A glutamate on a β-strand, flanked by hydrophobic residues and arginines, marks the binding site on this halobacterial output domain-containing protein from Halorubraceae. A short helix and several loops complete the surface, and the binder is a nanobody. All structures and binding outcomes here are computational predictions, not experimental measurements.

Target: MSVTATGHAESPSQAVVEAVAEREGVDPTDLTVPLYDAVDPEALDAVVQEALKYDDPSFRIEFRYYGYTISVSADGSVEVSETA

Starting nanobody: QVQLQESGGGLVQAGGSLRLSCAASGRTDSLNAMGWFRQAPGKEREFVTAIFSAAGLTNYADSVKGRFTISRDNAKNTAYLQMNSLKPEDTAVYYCAGDVGLRLSIGDEYDYWGQGTQVTVSS

The predicted pose of the binder on its target:
């Protein structure tokens, strides 16, 4: 099962944290595993910011976080799924 | 075309370390991502880690986080996998993969693959 979250986030990395917290039913500050354990949040944000300069609709960053598979698309949208 | 060649595999005791290398040749300036997959006998090939050349973004499978580190030497067109605290369950053929697309994927849809190098971890 997967869900796309587009919450009130200032950055792709913030959007990831908010999407996972929503899936867990908790406040983002209550997550017990910080995002930086999975990926460098500043590097993720930088890569997505650079994606706006490319004309490649296949852009996608995938990683595992908090037991989920996270997928970040070119427009900064985040998909959270439980598939391994 | 791009060609990938792994090296550095071998036999190591549990708790030990090993460093794999993946040398890329050919039109390597088009590789945006390099990564490592592994396949144990009778199992499906699984994602280990990958690095995206822009910004050095990396990702890791849950089973290797904190133990394995990927890096890339762009001048040598070579990716490295430093494997520490090895366990018998890390025993597998390790494959280098490369992708020309603008993506860092945990799936096996990479464009180019090496022939694999055997890593055996004994207790």
């Amino acid at each position: 099962m997967s869900v796309t979250a587009t919450g009130h986030a200032e950055s792709p990395s913030q959007a990831v944290v908010e999407a996972v917290a929503e899936r867990e039913g908790v406040d983002p500050t209550d997550l017990t595993v910080p995002l930086y354990d999975a990926v460098d949040p500043e590097a993720l944000d930088a890569v997505v910011q650079e994606a706006l300069k490319y004309d490649d609709p296949s852009f996608r960053i995938e990683f595992r976080y908090y037991g989920y598979t996270i997928s970040v698309s070119a427009d900064g949208s985040v998909e959270v799924s439980e598939t391994a | 075309q791009v060609q990938l060649q792994e090296s550095g595999g071998g036999l190591v005791q549990a708790g030990g370390s090993l460093r794999l290398s993946c040398a890329a040749s050919g039109r390597t300036d088009s590789l945006n991502a390099m990564g490592w997959f592994r396949q144990a006998p009778g199992k499906e090939r699984e994602f280990v880690t990958a690095i995206f050349s822009a910004a050095g973004l990396t990702n890791y499978a849950d089973s290797v986080k904190g133990r394995f580190t990927i890096s890339r030497d762009n001048a040598k067109n070579t990716a490295y996998l430093q494997m520490n605290s090895l366990k018998p369950e890390d025993t597998a053929v390790y494959y280098c993969a490369g992708d020309v697309g603008l993506r860092l994927s945990i799936g096996d849809e990479y464009d180019y693959w090496g022939q694999g190098t055997q890593v055996t971890v004994s207790s």

Numbering runs sequentially along each chain, not by an antibody scheme. Initially, the nanobody's CDR3 pairs backbone to backbone with target Arg60 and Glu62, while CDR2 rests against the helix at Ala43, Leu44 and Val47. Swaps are always in the nanobody, and each mutant is built from, and compared with, the best design so far.

Leu57→Gln/Ser105→Lys ranks far lower. Leu57 in CDR2 lies against target Ala43, Leu44, Val47 and Ile61, and Ser105 in CDR3 hydrogen-bonds to Glu62. The mutant cannot be placed reliably. A polar amide may suit that hydrophobic patch poorly, though either swap could be responsible.

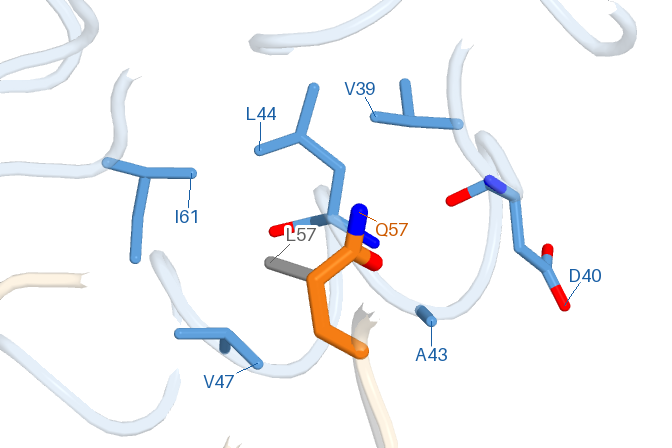
Leu57→Gln overlaid on the earlier pose near Ala43, Leu44, Val47 and Ile61, with the old side chain gray, the new one orange and target residues blue. The close-ups each come from a single predicted structure, whose polar contacts are dashed; some don't hold up in repeat predictions, and the text doesn't count them.

With Arg103→Pro/Ile106→Ala, computed binding drops sharply and the pose becomes uncertain. In CDR3, Arg103 lies along target Arg60, while Ile106 touches Glu62 and Thr69 and hydrogen-bonds to Glu62 through its backbone. Proline could distort the paired backbone, and alanine offers less packing surface.

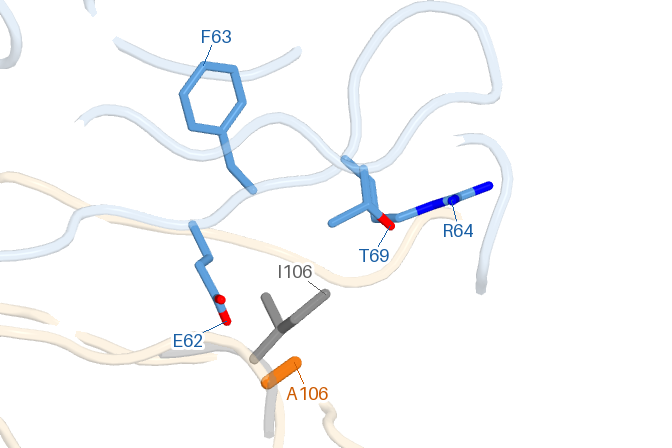
Ile106→Ala overlaid on the earlier pose near Glu62 and Thr69.

Leu57→Ile/Gly107→Ser underperforms badly in silico, with no dependable pose. Isoleucine stays hydrophobic but branches nearer the backbone, which may spoil the fit against the helix. Gly107 only grazes target Glu62, so serine might matter more through the shape of CDR3.

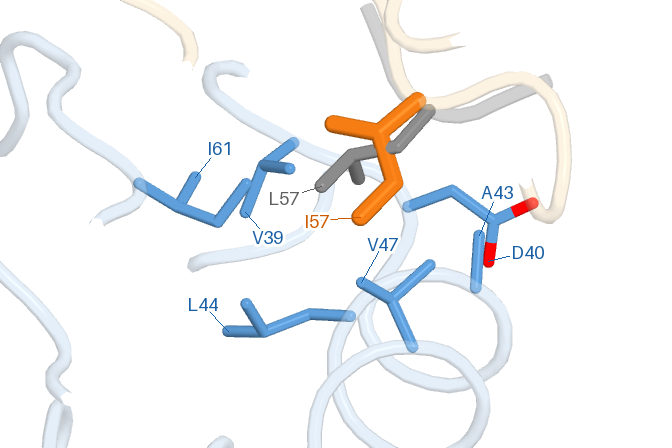
Leu57→Ile beside target Ala43, Leu44, Val47 and Ile61.

Phe52→Ile/Ile106→Ser ranks much lower, and the model finds no clear placement. The swaps remove the CDR2 ring that meets target Val47 and the hydrocarbon that meets Glu62 and Thr69, plausibly weakening two separate contact areas.

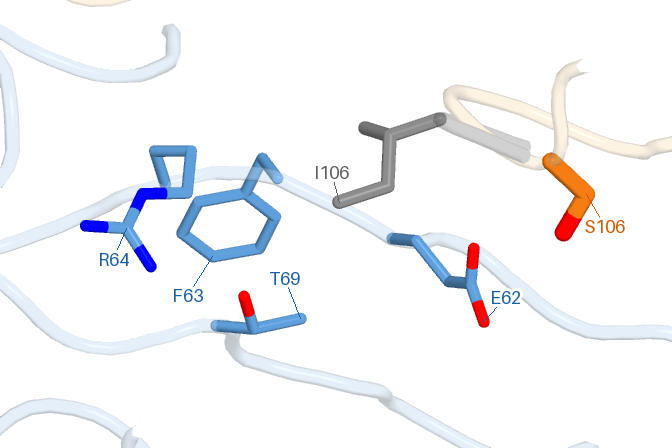
Ile106→Ser overlaid on the earlier pose near Glu62 and Thr69.

Computed binding goes down for Gly101→Asp/Leu104→Trp, whose pose is unresolved. Gly101 has no lasting target contact, but Leu104 pairs with the backbone of Arg60 and Glu62 and leans on Ile61. Tryptophan may be too bulky there, or aspartate may disturb CDR3.

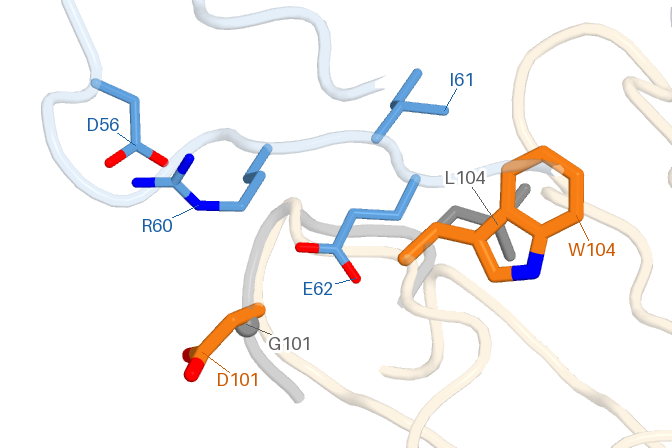
Gly101→Asp/Leu104→Trp near target Asp56, Arg60, Ile61 and Glu62.

Leu102→Asn/Arg103→Ser ranks higher and becomes the best design so far. Leu102 touched target Asp56 and paired with the Arg60 backbone; Asn102 instead rests against Phe59. Ser103 keeps contact with Arg60 and adds hydrogen bonds to the backbone of Ser58 and Arg60. In CDR2, Phe52 gains Phe59 and Ala55 gains Ala43. Asparagine may suit this largely polar target loop better than leucine, although the two swaps' contributions are not separated.

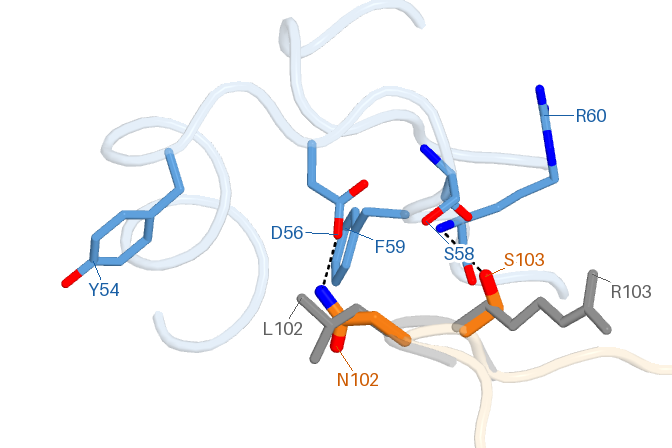
Leu102→Asn/Arg103→Ser beside target Asp56, Ser58, Phe59 and Arg60.

Ala55→Glu/Ile106→Leu underperforms in silico. Glu55 trades target Ala43 for Ala46 and Val47, putting a charge beside nonpolar residues. Leu106 keeps the backbone bond to Glu62 but shifts from Thr69 and Ala84 to Phe63 and Arg64. The Phe52 contact with Phe59 and both Ser103 hydrogen bonds disappear, which may explain the decline.

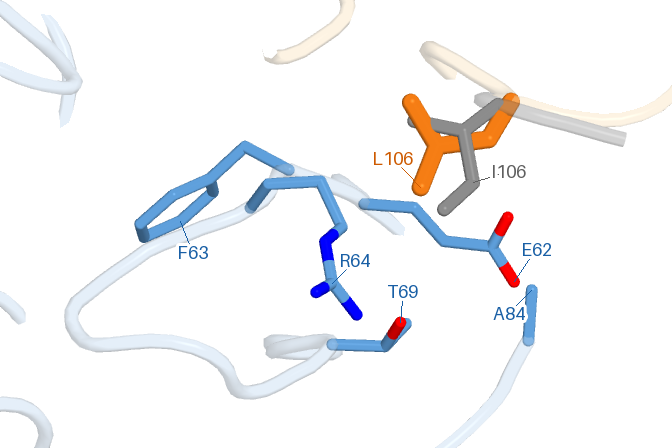
Ile106→Leu among target Glu62, Phe63, Arg64, Thr69 and Ala84.

For Asn102→Tyr/Ile106→Tyr, computed binding falls steeply and no trustworthy pose emerges. Asn102 sat against target Phe59, and Ile106 against Glu62, Thr69 and Ala84. Two large rings may crowd CDR3 away from the strand.

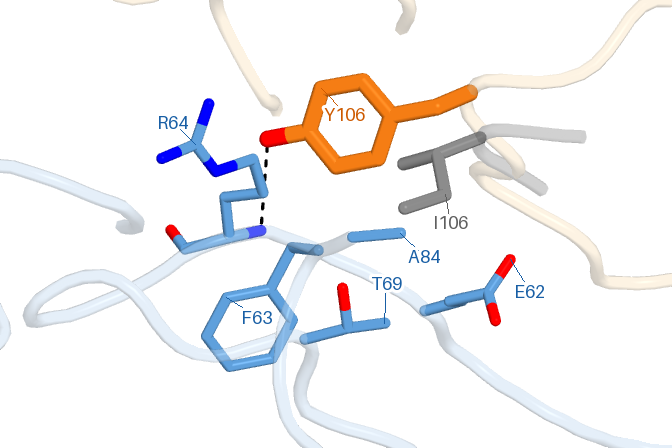
Ile106→Tyr near target Glu62, Thr69 and Ala84.

Phe52→Gly/Ser103→Asn ranks far lower. Glycine gives up the ring's contacts with target Val47, Phe59 and Ile61. Asn103 reaches Val47 and Phe59 and pairs with the Arg60 backbone, but lacks serine's bond to Ser58. CDR2 loses Ala43 and its bond to Glu62, forming new ones to Ala38, Asp40 and Arg64. These apparently do not make up for the lost hydrophobic packing.

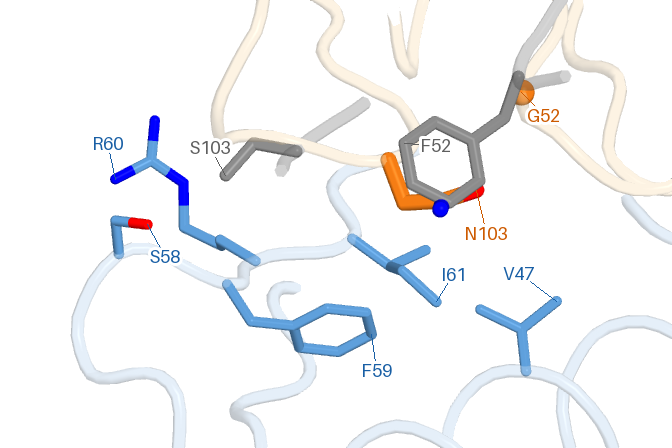
Phe52→Gly/Ser103→Asn near target Val47, Ser58, Phe59, Arg60 and Ile61.

Leu57→Gly/Thr58→Ser underperforms heavily in silico and leaves the placement in doubt. Thr58 merely brushes target Ala38 and Val39, so the likelier cause is removing the leucine that covers Ala43, Leu44 and Ile61.

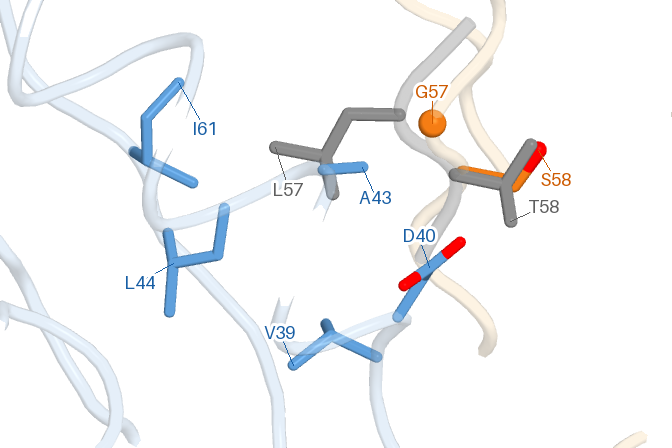
Leu57→Gly/Thr58→Ser overlaid on the earlier pose near Val39, Ala43, Leu44 and Ile61.

Phe52→Leu/Ser105→Asn sends computed binding far down, without a credible pose. Leucine may not span target Val47, Phe59 and Ile61 as the ring does, and asparagine may be too long to reproduce serine's hydrogen bond to Glu62.

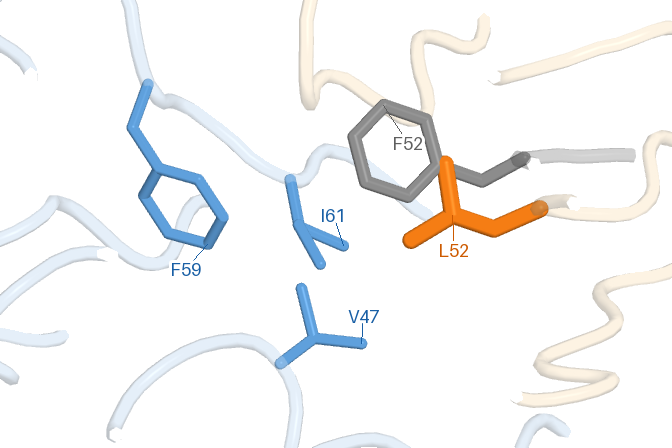
Phe52→Leu beside target Val47, Phe59 and Ile61.

Leu57→Met/Leu104→Tyr ranks much lower. Both new residues keep their predecessors' contacts, so these alone do not explain the result. Elsewhere, nanobody Asn59 loses its bond to the Glu62 backbone, Ser103 its bond to Arg60, and framework Asp62 its salt bridge with Arg64. Lys65 gains a bond to target Asp37, and Ile106 reaches Phe63 and Arg64, suggesting that the nanobody has shifted.

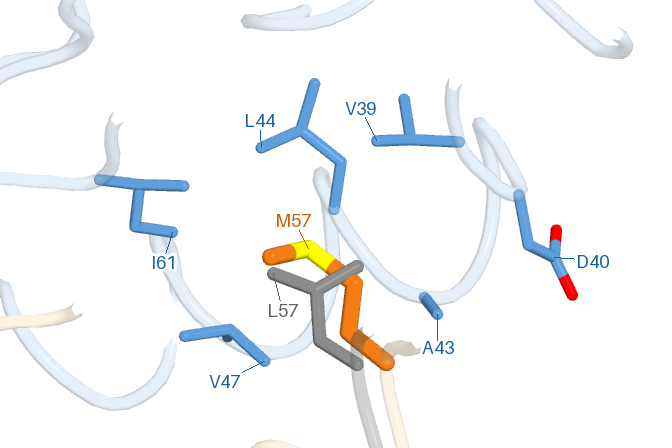
Leu57→Met beside target Ala43, Leu44 and Ile61.

Ser53→Trp/Ser103→Arg outperforms in silico and is carried forward. Neither serine nor tryptophan at CDR2 position 53 touches the target steadily. The restored Arg103 gives up serine's hydrogen bonds and lies against target Arg60, close to a like charge. These contacts do not account for the gain; tryptophan might shape the nanobody's loops indirectly. In this design, Asn102 bonds to target Asp56 and the Arg60 backbone, and Glu109 forms a salt bridge with Arg60.

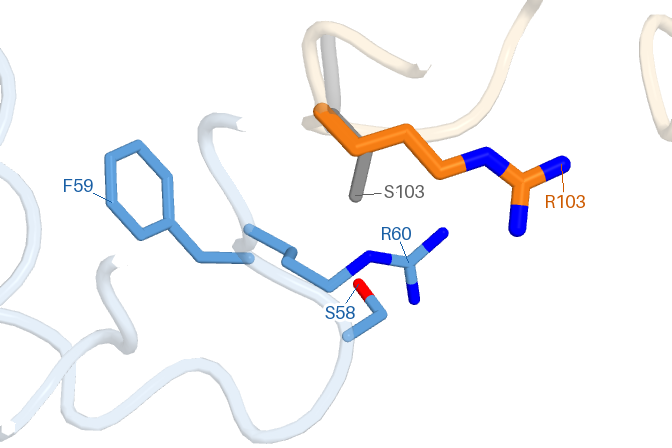
Ser103→Arg beside target Ser58, Phe59 and Arg60.

Computed binding goes down sharply with Arg103→Gly/Leu104→Tyr. Gly103 hardly reaches target Arg60, and Tyr104 keeps the backbone pairing but loses Ile61. The Glu109 salt bridge also goes, as do the bonds from nanobody Asn59 and Lys65 to the strand. Asn59 turns to Ala38 and Val39 and Ile106 gains Arg64, but the hold on the strand appears looser.

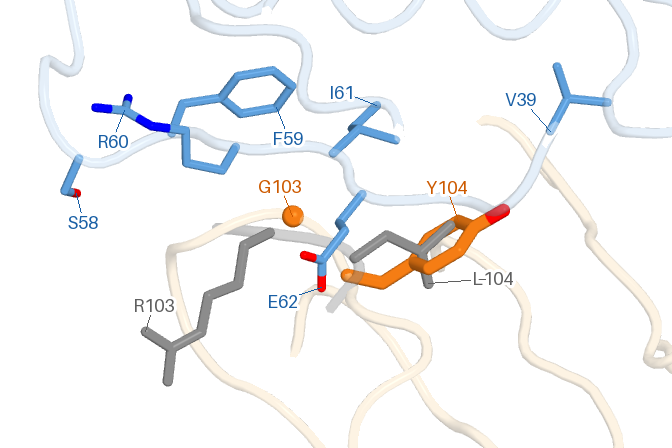
Arg103→Gly/Leu104→Tyr near target Phe59, Arg60, Ile61 and Glu62.

Asn102→Ala/Glu109→Asp ranks lower. Ala102 retains the backbone pairing with target Arg60 and touches Phe59, but loses the hydrogen bond to Asp56. The shorter Asp109 makes no lasting contact, forfeiting the salt bridge to Arg60. Like-charge approaches to Arg60 and Glu62 also vanish, but that relief seems not to offset the lost bonds.

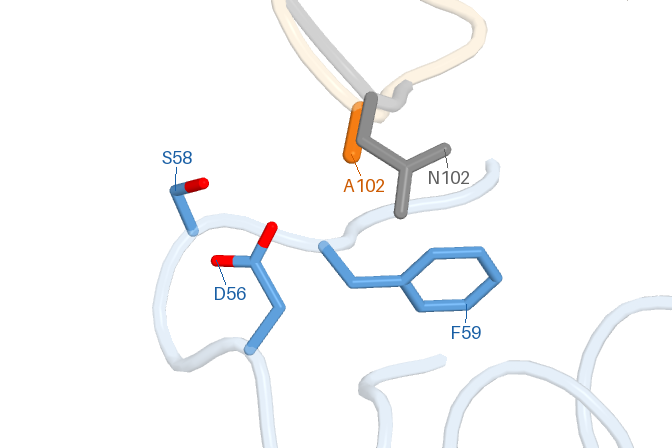
Asn102→Ala near target Asp56, Ser58 and Phe59.

Arg103→Asp/Leu104→Asn underperforms by a wide margin in silico, and its pose is unreliable. Aspartate could in principle attract target Arg60, but it lacks arginine's long packing surface, while asparagine brings a polar group to Ile61. Both residues also tend to disfavor strand conformations.

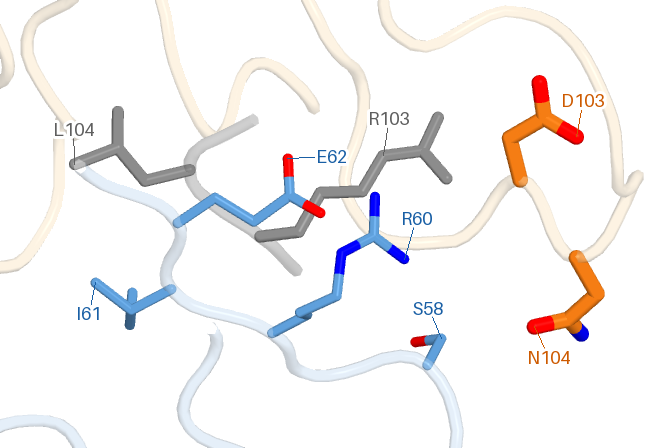
Arg103→Asp/Leu104→Asn overlaid on the earlier pose near Arg60, Ile61 and Glu62.

Leu57→Ile/Leu104→Gly ranks far lower, with no settled placement. Both leucines touch target Ile61, so reshaping one and removing the other probably undermines the hydrophobic center of the interface. Glycine may also loosen the backbone pairing.

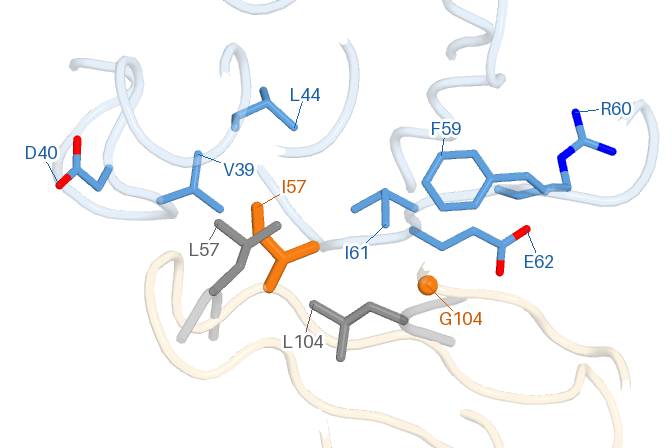
Leu57→Ile/Leu104→Gly near target Leu44, Arg60, Ile61 and Glu62.

The best design overall is the Ser53→Trp/Ser103→Arg mutant, which ranks far higher than the start and has a confidently predicted interface. Because position 103 returns to arginine, its net changes are Ser53→Trp/Leu102→Asn.

Final nanobody: QVQLQESGGGLVQAGGSLRLSCAASGRTDSLNAMGWFRQAPGKEREFVTAIFWAAGLTNYADSVKGRFTISRDNAKNTAYLQMNSLKPEDTAVYYCAGDVGNRLSIGDEYDYWGQGTQVTVSS

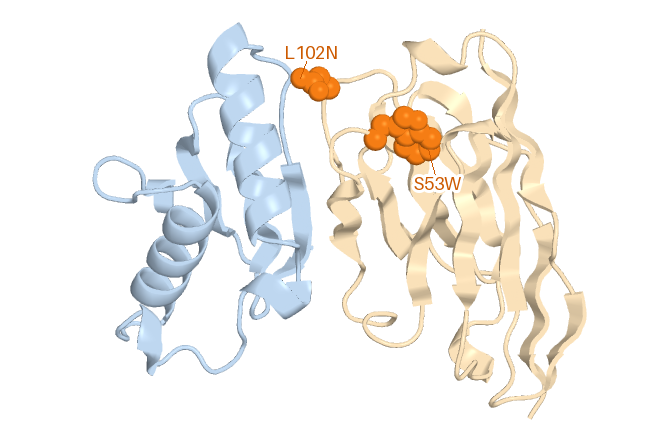
The final complex, with the target pale blue, the nanobody pale orange and the side chains that differ from the start as orange spheres.

The predictions favor a binder that pairs its CDR3 backbone with target Arg60 and Glu62 and covers the neighboring hydrophobic patch. That means leucines at nanobody positions 57 and 104 around Ile61, with Leu57 also meeting Ala43 and Leu44, an aromatic Phe52 against Val47, and Ile106 against Glu62 and Thr69. Every mutant altering one of these four ranks lower, even with similar side chains, although each carries a second swap.

Around this core, the favored design uses polar partners: Asn102 for target Asp56, Ser105 for Glu62, Glu109 for Arg60 and nanobody Asp62 for Arg64, with Asn59 and Lys65 bonding to the strand's backbone. Position 103 accommodates arginine or serine, and Trp53 accompanies a gain without a steady contact. The predictions argue against polar groups or gaps over the hydrophobic patch, large rings at 104 or 106, and proline or glycine within the paired stretch of CDR3.